The target, a pyridoxamine 5'-phosphate oxidase-like domain-containing protein from Eubacteriales: MDLKEHFNQIMGESVNMALATGVAAGPNVRVVTFAYSPEKPGRVFFTTFNGSRKTKEFAENPRVACMPLPESPEADVQVRLFGRVQKSDVGMDEVVALIARKFPGGADTVKEGGPMMDIYEVCVDEAYVAVGMNPDEKIAF

The starting design, a 65-residue minibinder: MTKKEIKELIKKLFALMLKLHEYRTGPDTGEPTEEQLEIRREALEAAKTNPDIRFAVRFAAQSMR

Backbone model:
Amino acid sequence: MDLKEHFNQIMGESVNMALATGVAAGPNVRVVTFAYSPEKPGRVFFTTFNGSRKTKEFAENPRVACMPLPESPEADVQVRLFGRVQKSDVGMDEVVALIARKFPGGADTVKEGGPMMDIYEVCVDEAYVAVGMNPDEKIAF
Amino acid sequence: MTKKEIKELIKKLFALMLKLHEYRTGPDTGEPTEEQLEIRREALEAAKTNPDIRFAVRFAAQSMR
């Protein structure tokens, strides 16, 4: 399995990612549920409440780092993403469909939360994949 | 729980979480009622055995941060 295949597998399997912000007050981090499609390479989608703390941090500095959380203790592939966050023009139905592929029981939740939320995307500038004990390697989309 | 009951609880949970967020950060829209706070207790109890409610509780909390 080549590095891009490993990347796409992790992005399709992991439900949640750590999303780190960097503002003048210092770094902050939280978990977001995310959606990714290989047909939209380098664009990572998530939803959040309008006016949440992270959205104020994005407005100050849109640069973020992300790391999908492992789905099992045996996972040996790590993905790290660096990019810029912005509001997304994709529809909520597409986000719901992508989340449902990873976790079918989550579709109704994401759909029901949708009216209270905005859709954001990380426009990925750099992505790194580390397999086992190998050094991480930068991939291209 | 029926699928309808799960959906209704998820809707109530999101409404409560949004009200708590607005109360802390924005114009005062009034404190949540005791009935609204009971929704949080109900959702947490259901999440112990219902994975869809468990995901909803976590997703709503994450969306505030």
């Amino acid at each position: 399995m080549d590095l891009k295949e490993h990347f796409n597998q992790i992005m399709g399997e992991s439900v949640n990612m750590a999303l780190a912000t960097g503002v003048a007050a210092g770094p902050n981090v939280r978990v977001v549920t995310f959606a990714y499609s290989p047909e939209k390479p380098g664009r990572v989608f998530f939803t959040t409440f309008n006016g949440s703390r992270k959205t104020k941090e994005f407005a100050e500095n849109p640069r973020v780092a992300c790391m999908p959380l492992p789905e099992s203790p045996e996972a040996d592939v790590q993905v790290r993403l660096f990019g810029r966050v912005q509001k997304s023009d994709v529809g909520m139905d597409e986000v719901v469909a992508l989340i449902a592929r990873k976790f079918p029981g989550g579709a109704d939740t994401v759909k029901e939360g949708g009216p209270m939320m905005d859709i954001y995307e990380v426009c990925v500038d750099e992505a790194y994949v580390a397999v086992g004990m190998n050094p991480d390697e930068k991939i291209a989309f | 729980m029926t699928k309808k009951e799960i959906k209704e609880l998820i809707k109530k949970l999101f409404a409560l979480m949004l009200k708590l967020h607005e109360y802390r950060t924005g114009p005062d829209t009034g404190e949540p009622t005791e009935e609204q706070l009971e929704i949080r207790r109900e959702a947490l109890e259901a999440a112990k055995t219902n994975p869809d409610i468990r995901f909803a509780v976590r997703f709503a909390a994450q969306s505030m941060r």

The binder's first helix lay against target F49 and a helical stretch from D108 to M116. Its third helix ran from target F103 and G105 past the strand residues V31, T33 and T48. All structures and binding effects described here were computed, and none was measured. Each candidate was made from, and compared with, the working design, meaning the best so far.

The first candidate was F55M. Binder F55 had sat among target V15, T33, F103, G106, T109 and V110. Relative to the starting design, predicted binding deteriorated. Of those partners the methionine kept only F103, suggesting that a thin, flexible chain could not fill this largely nonpolar pocket as a broad ring did.

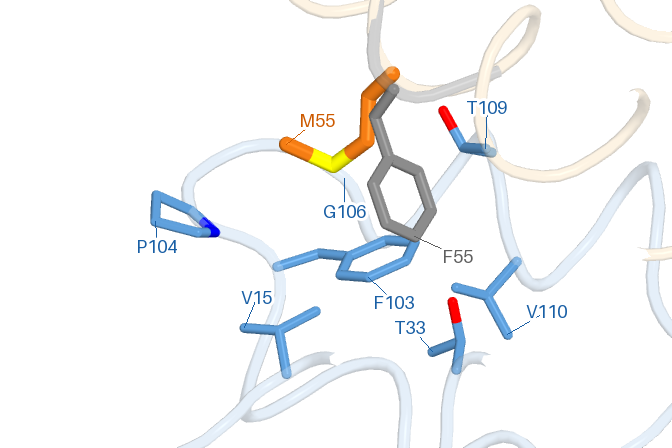
F55M near target V15, T33, F103 and T109, with the old side chain gray, the new one orange and target residues blue. Each close-up shows one of several predicted models, with close polar atoms joined by dashes; the text counts only contacts that most of the models share.

In T25Y/S63P, binder T25 had had no lasting target contact, while S63 had hydrogen-bonded through its backbone to target T48 and F49. The predicted result was a loss against the working design. Y25 found no partner, and P63 touched F49 but made neither hydrogen bond. Proline has no amide hydrogen and constrains the backbone, a plausible cause, though it was not tested alone.

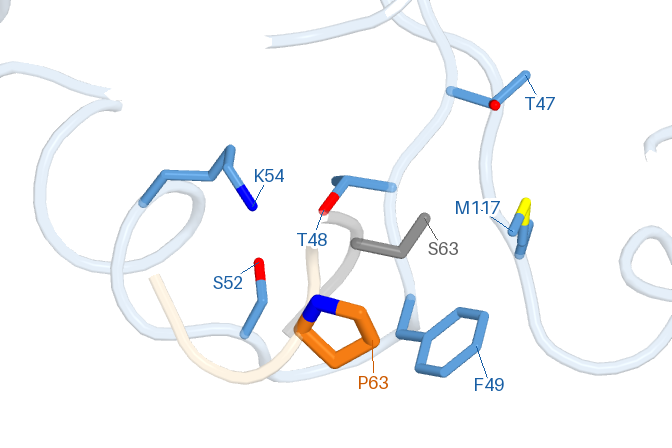
S63P beside target T48, F49 and M117.

F59Y changed a binder ring that had rested against target T33, T109, V110 and M117. Placed in the working design, it shifted predicted binding favorably. Tyrosine kept those contacts and added a hydrogen bond to target T47, so its hydroxyl apparently found a polar partner without disturbing the packing. F59Y was carried forward.

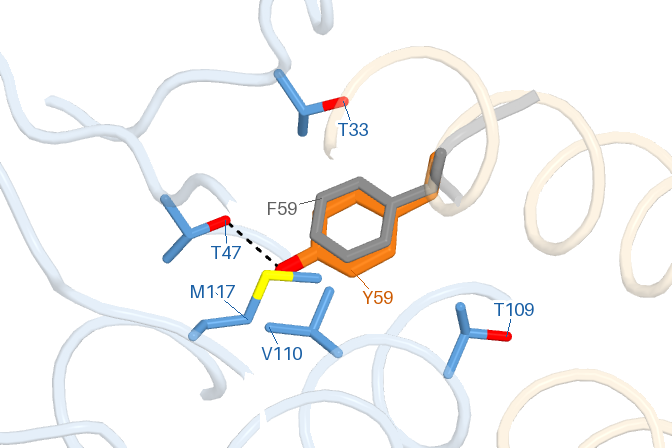
F59Y among target T33, T47, T109, V110 and M117.

Y59R replaced that same tyrosine, with its ring contacts and its bond to target T47. Predicted binding was severely impaired, and the complex could not be modelled reliably. Arginine can donate hydrogen bonds, but its charge was probably costly beside target V110 and M117.

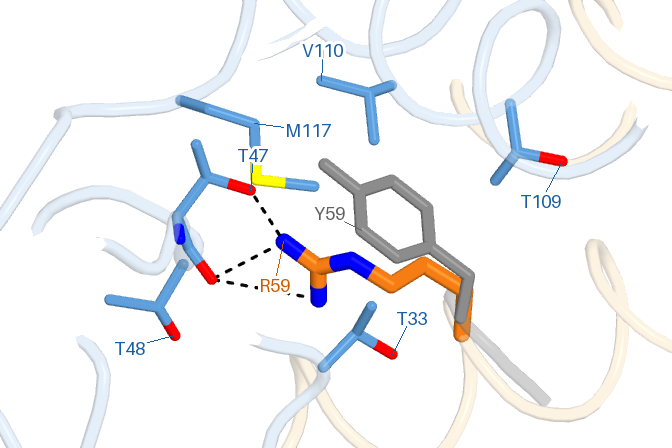
Y59R with target T33, T47, V110 and M117.

F14K swapped a first-helix ring that had lain across target T109, E112, G113 and M116. The variant looked like a worse binder in the prediction. Lysine touched target F49 and M116 and hydrogen-bonded to the backbone of T109, V110 and E112, while binder H21 lost its hold on target F49 and N50. The new bonds may not have repaid the cost of shielding a charge from water.

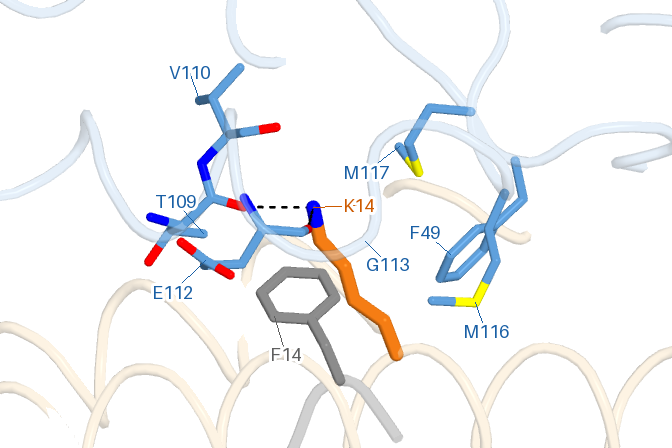
F14K near target T109, V110, E112 and M116.

M17A/S63A shortened two binder residues that had both touched target F49; S63 had also reached M117 and made the backbone bonds to T48 and F49. In the model, the variant seemed to bind more strongly. The alanines kept all those contacts, and binder Q62 gained hydrogen bonds to target N16 and the T33 backbone, plus a contact with V32. Smaller side chains may have let the third helix settle closer, though neither swap could be credited separately. Both entered the working design.

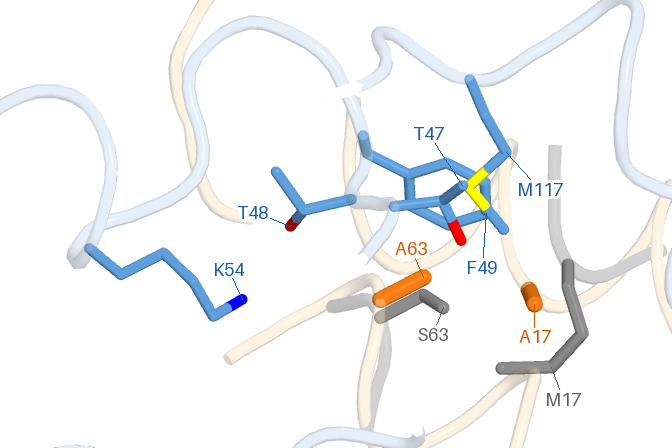
S63A and M17A around target T48, F49 and M117.

Y59L returned to the binder tyrosine lodged between target T33, T47, T109, V110 and M117. Predicted binding declined. Leucine only grazed those residues, and binder F55 lost target V15 and V110. Nonpolar character alone seemed insufficient without the ring's reach.

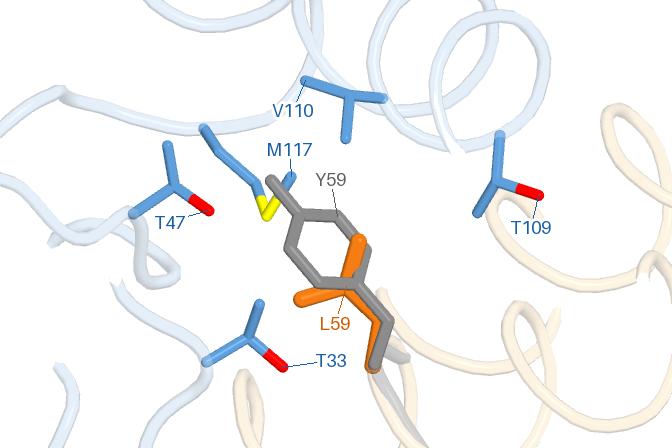
Y59L facing target T33, T47, T109, V110 and M117.

In H21F/R58N, binder H21 had touched target F49 and S52 and hydrogen-bonded to the N50 backbone, while R58 had had no regular partner. The computed result was parity with the working design, which stayed as it was. F21 gave up the hydrogen bond but added target G51, perhaps an even trade, and N58 remained unengaged.

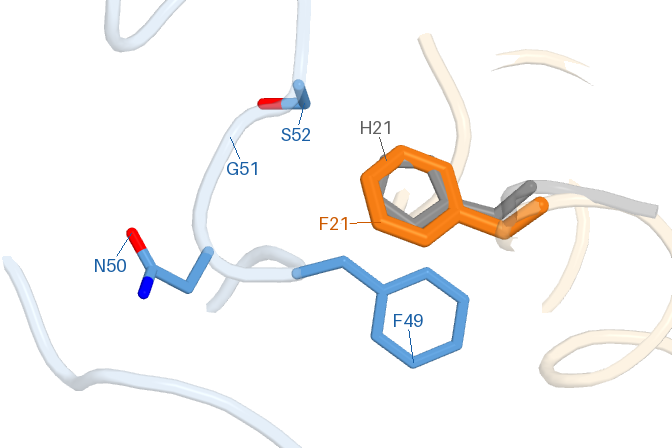
H21F along the target loop of F49, N50, G51 and S52.

F55L/Q62Y altered the binder ring beside target F103 and the glutamine that had hydrogen-bonded to target N16 and T33. Together the swaps shifted predicted binding very unfavorably, leaving no trustworthy placement of the binder. Leucine may have underfilled the pocket, or tyrosine may have been too bulky for the glutamine's polar niche; the candidate could not separate the two.

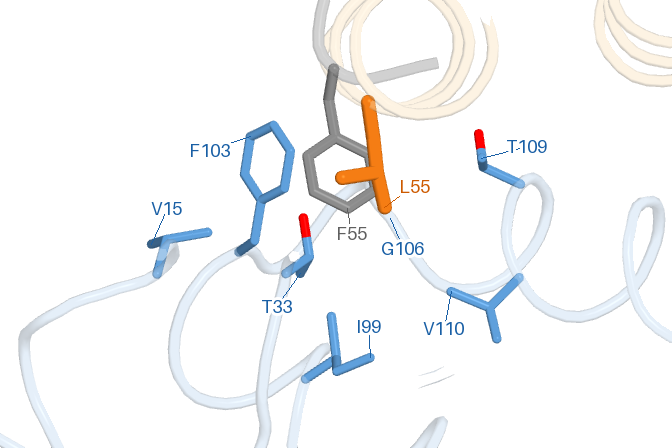
F55L with target V15, T33, I99, F103 and V110.

In F14I/A17I, binder F14 had covered target T109, E112, G113 and M116, and A17 had met F49. Computed binding was impaired. I14 retained only E112 and M116, while I17 still touched F49. Isoleucine branches next to the backbone, which could have fitted poorly at either helical position.

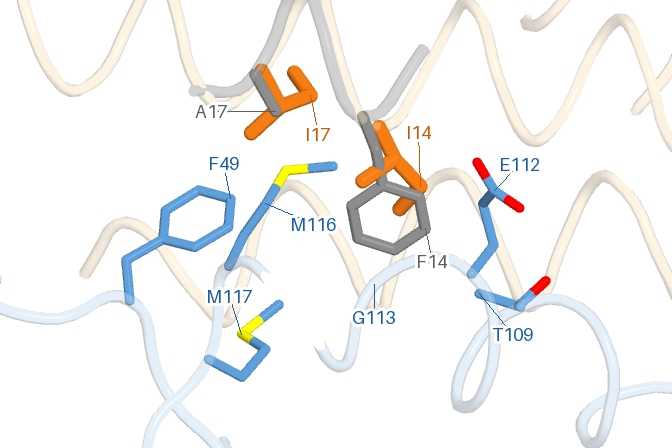
F14I and A17I near target F49, E112 and M116.

F14K/Q62K put lysines in place of the binder ring near target M116 and the glutamine bonded to target N16 and T33. The variant looked like a far worse binder computationally, with no dependable bound arrangement. F14K had already been unfavorable alone. Q62K probably added to the damage, since a lysine side chain cannot both donate and accept hydrogen bonds as glutamine's can.

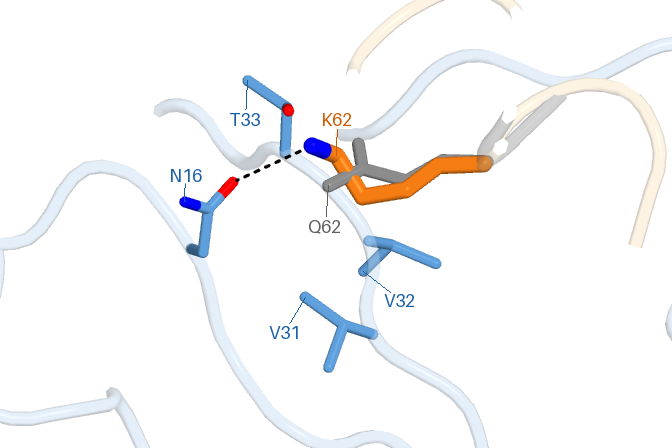
Q62K beside target N16, V31, V32 and T33.

In T25Y/F55M, binder T25 had just brushed target G51, and F55 had filled the pocket by V15, F103 and V110. The model suggested much weaker binding than for the working design. Y25 reached target S52, but M55 was left with only a faint contact to T109. Given the earlier result for F55M alone, the emptied pocket was the likelier cause.

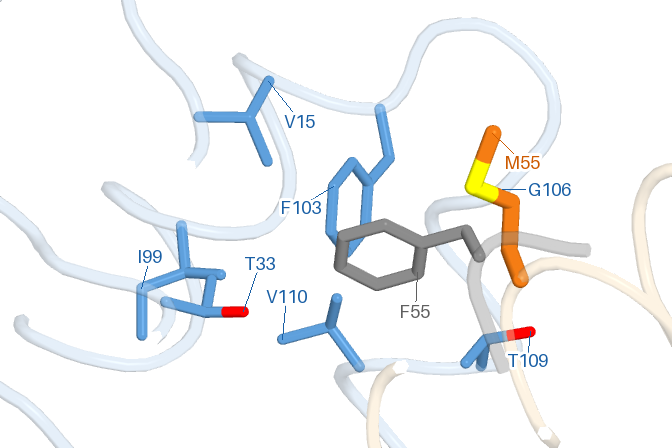
F55M with target V15, F103, T109 and V110.

F14M again replaced the binder ring lying on target T109, E112, G113 and M116. Predicted binding improved greatly. Methionine touched E112 and M116, while binder K7 gained target D108 and binder I10 gained T109. An uncharged, unbranched chain may have let the helices fit together better, but I14 had touched the same residues, so contacts did not explain the size of the gain. F14M was kept.

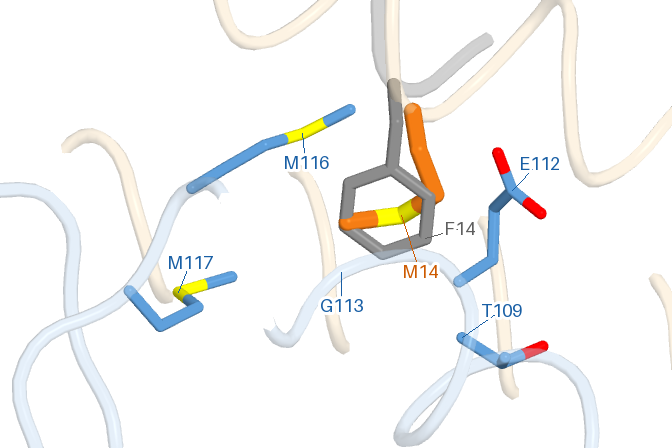
F14M against target T109, E112, G113 and M116.

In L18G/R65Q, binder L18 had leaned on target F49 and M116, and the terminal R65 had only skimmed R30 and S52 to K54. The predicted result was about level with the working design, and neither swap was kept. G18 made little contact, Q65 stayed loosely placed, and binder M14 lost target M116. The contacts did not show why those losses were tolerated.

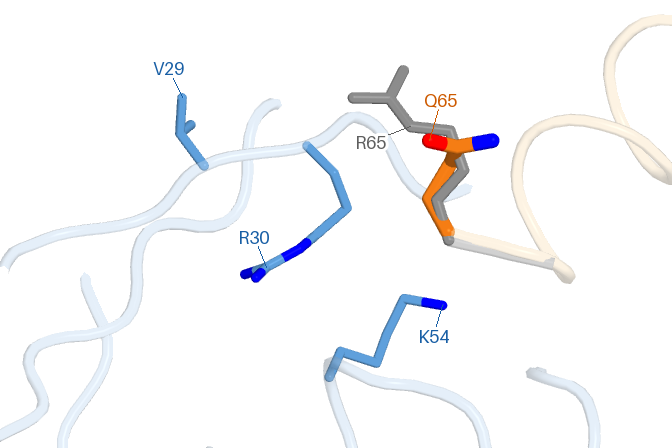
R65Q near target V29, R30 and K54.

A17F/A63G changed two binder alanines that had touched target F49, with A63 also meeting M117. The pair shifted predicted binding sharply for the worse. F17 still touched F49, and G63 kept the backbone hydrogen bonds but no longer packed against F49 or M117. Crowding by the ring, loss of the methyl group and glycine's tendency to loosen helices were all possible causes.

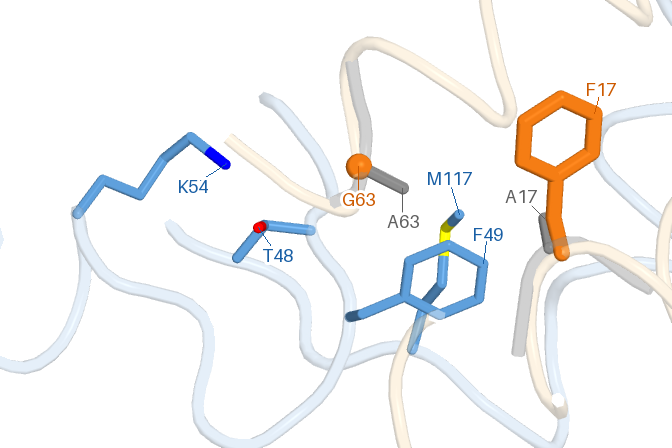
A63G and A17F around target T48, F49 and M117.

In A15P/G30T, binder A15 had been in marginal contact with target M116, and the loop residue G30 had had no consistent partner. Predicted binding was improved. P15 rested against M116, binder M14 gained target G113, and T30 stayed off the interface. Proline usually disrupts a helix, but here it may have adjusted the first helix usefully; an indirect effect of T30 was also possible. Both swaps were carried forward.

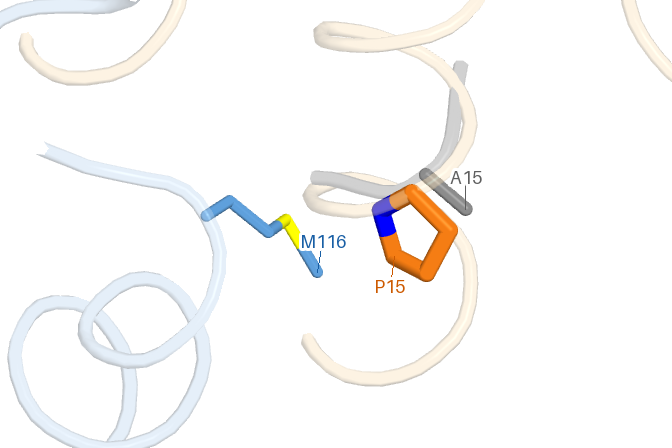
A15P next to target M116.

R65Q was then tried alone, where the binder's arginine had made a backbone-to-backbone hydrogen bond with target K54. In the prediction it looked like neither a better nor a worse binder, and it was not kept. Q65 preserved that bond, added a backbone bond to target R53 and touched R30, while binder M14 lost target G113 and binder F55 lost I99. Bonding through the backbone probably made the side chain matter little.

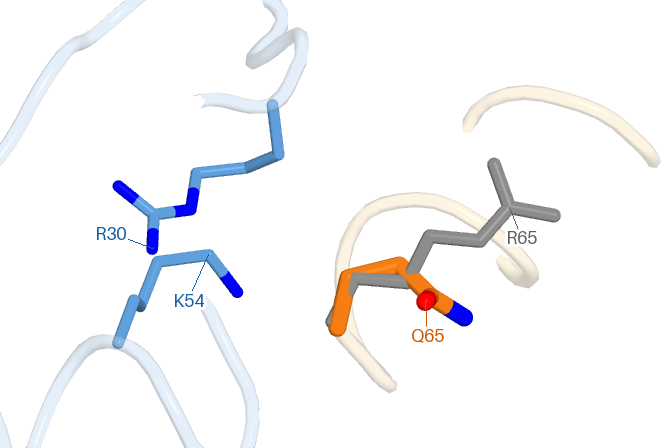
R65Q beside target R30 and K54.

In L16Y/T25I, binder L16 had made no sustained target contact, and T25 had grazed target G51. The variant seemed, by prediction, to bind far less strongly, and no reliable complex emerged. With so little direct contact at stake, a disturbance of the binder's own helix packing was one possible explanation.

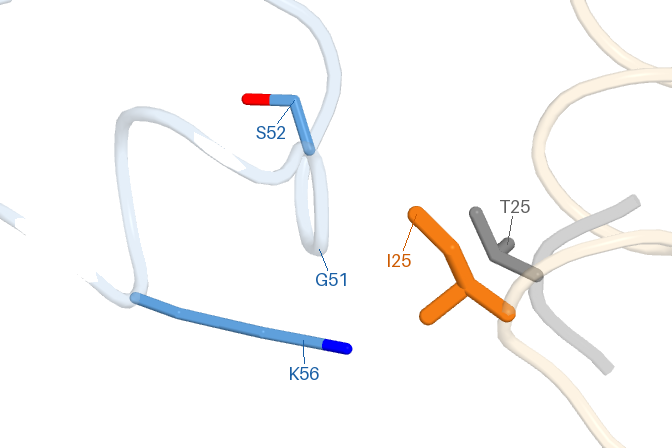
T25I, laid onto the earlier design's pose, near target G51, S52 and K56.

T25I on its own changed only the binder threonine at the fringe of target G51. Predicted binding persisted essentially unchanged, and the working design stood. Isoleucine made firmer contact with G51 to no evident benefit. This pointed to L16Y, alone or in combination, as the source of the preceding loss.

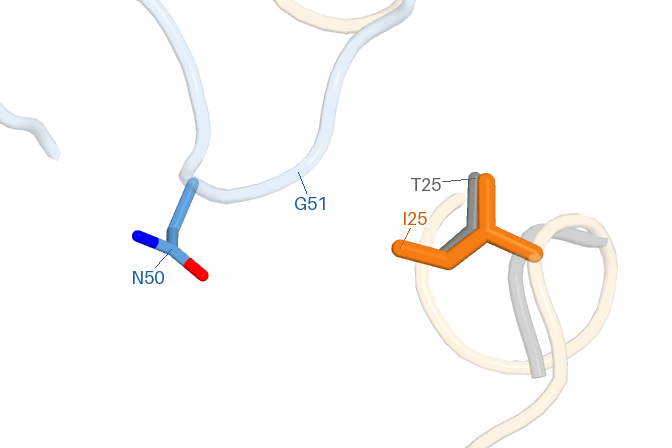
T25I by target N50 and G51.

The best design overall carried F14M/A15P/M17A/G30T/F59Y/S63A. It had a confidently modelled interface and was predicted to bind far better than the start.

Its sequence: MTKKEIKELIKKLMPLALKLHEYRTGPDTTEPTEEQLEIRREALEAAKTNPDIRFAVRYAAQAMR

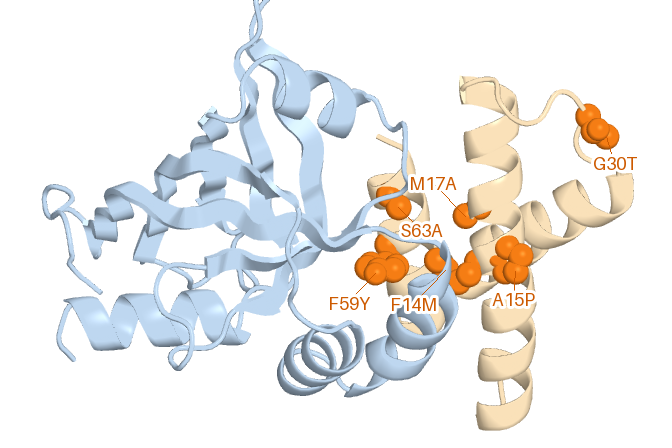
The final complex, with the target pale blue, the binder pale orange and the side chains that differ from the start as orange spheres.

The predictions favored two aromatic anchors on the binder's third helix: phenylalanine at 55, in the pocket lined by target V15, I99, F103 and V110, and tyrosine at 59, which combined ring packing with a hydrogen bond to target T47. They also favored retaining binder Q62 for its bonds to target N16 and T33, although it was only ever replaced alongside other swaps. Alanine at binder 63 offered a small side chain by target M117 and a backbone free to bond to T48 and F49.

On the first helix, the predictions favored methionine at 14 against target E112 and M116, with alanine at 17 beside target F49. Proline at 15 was supported only together with threonine at 30. Binder positions 18, 21, 25, 58 and 65 each tolerated at least one swap without a predicted gain.

The changes to avoid, by these predictions, were nonaromatic replacements at binder 55 or 59 and positive charge at 14 or 59. Evidence from paired swaps also argued against lysine or tyrosine at 62, proline or glycine at 63, bulky branched or aromatic residues at 17, and tyrosine at 16.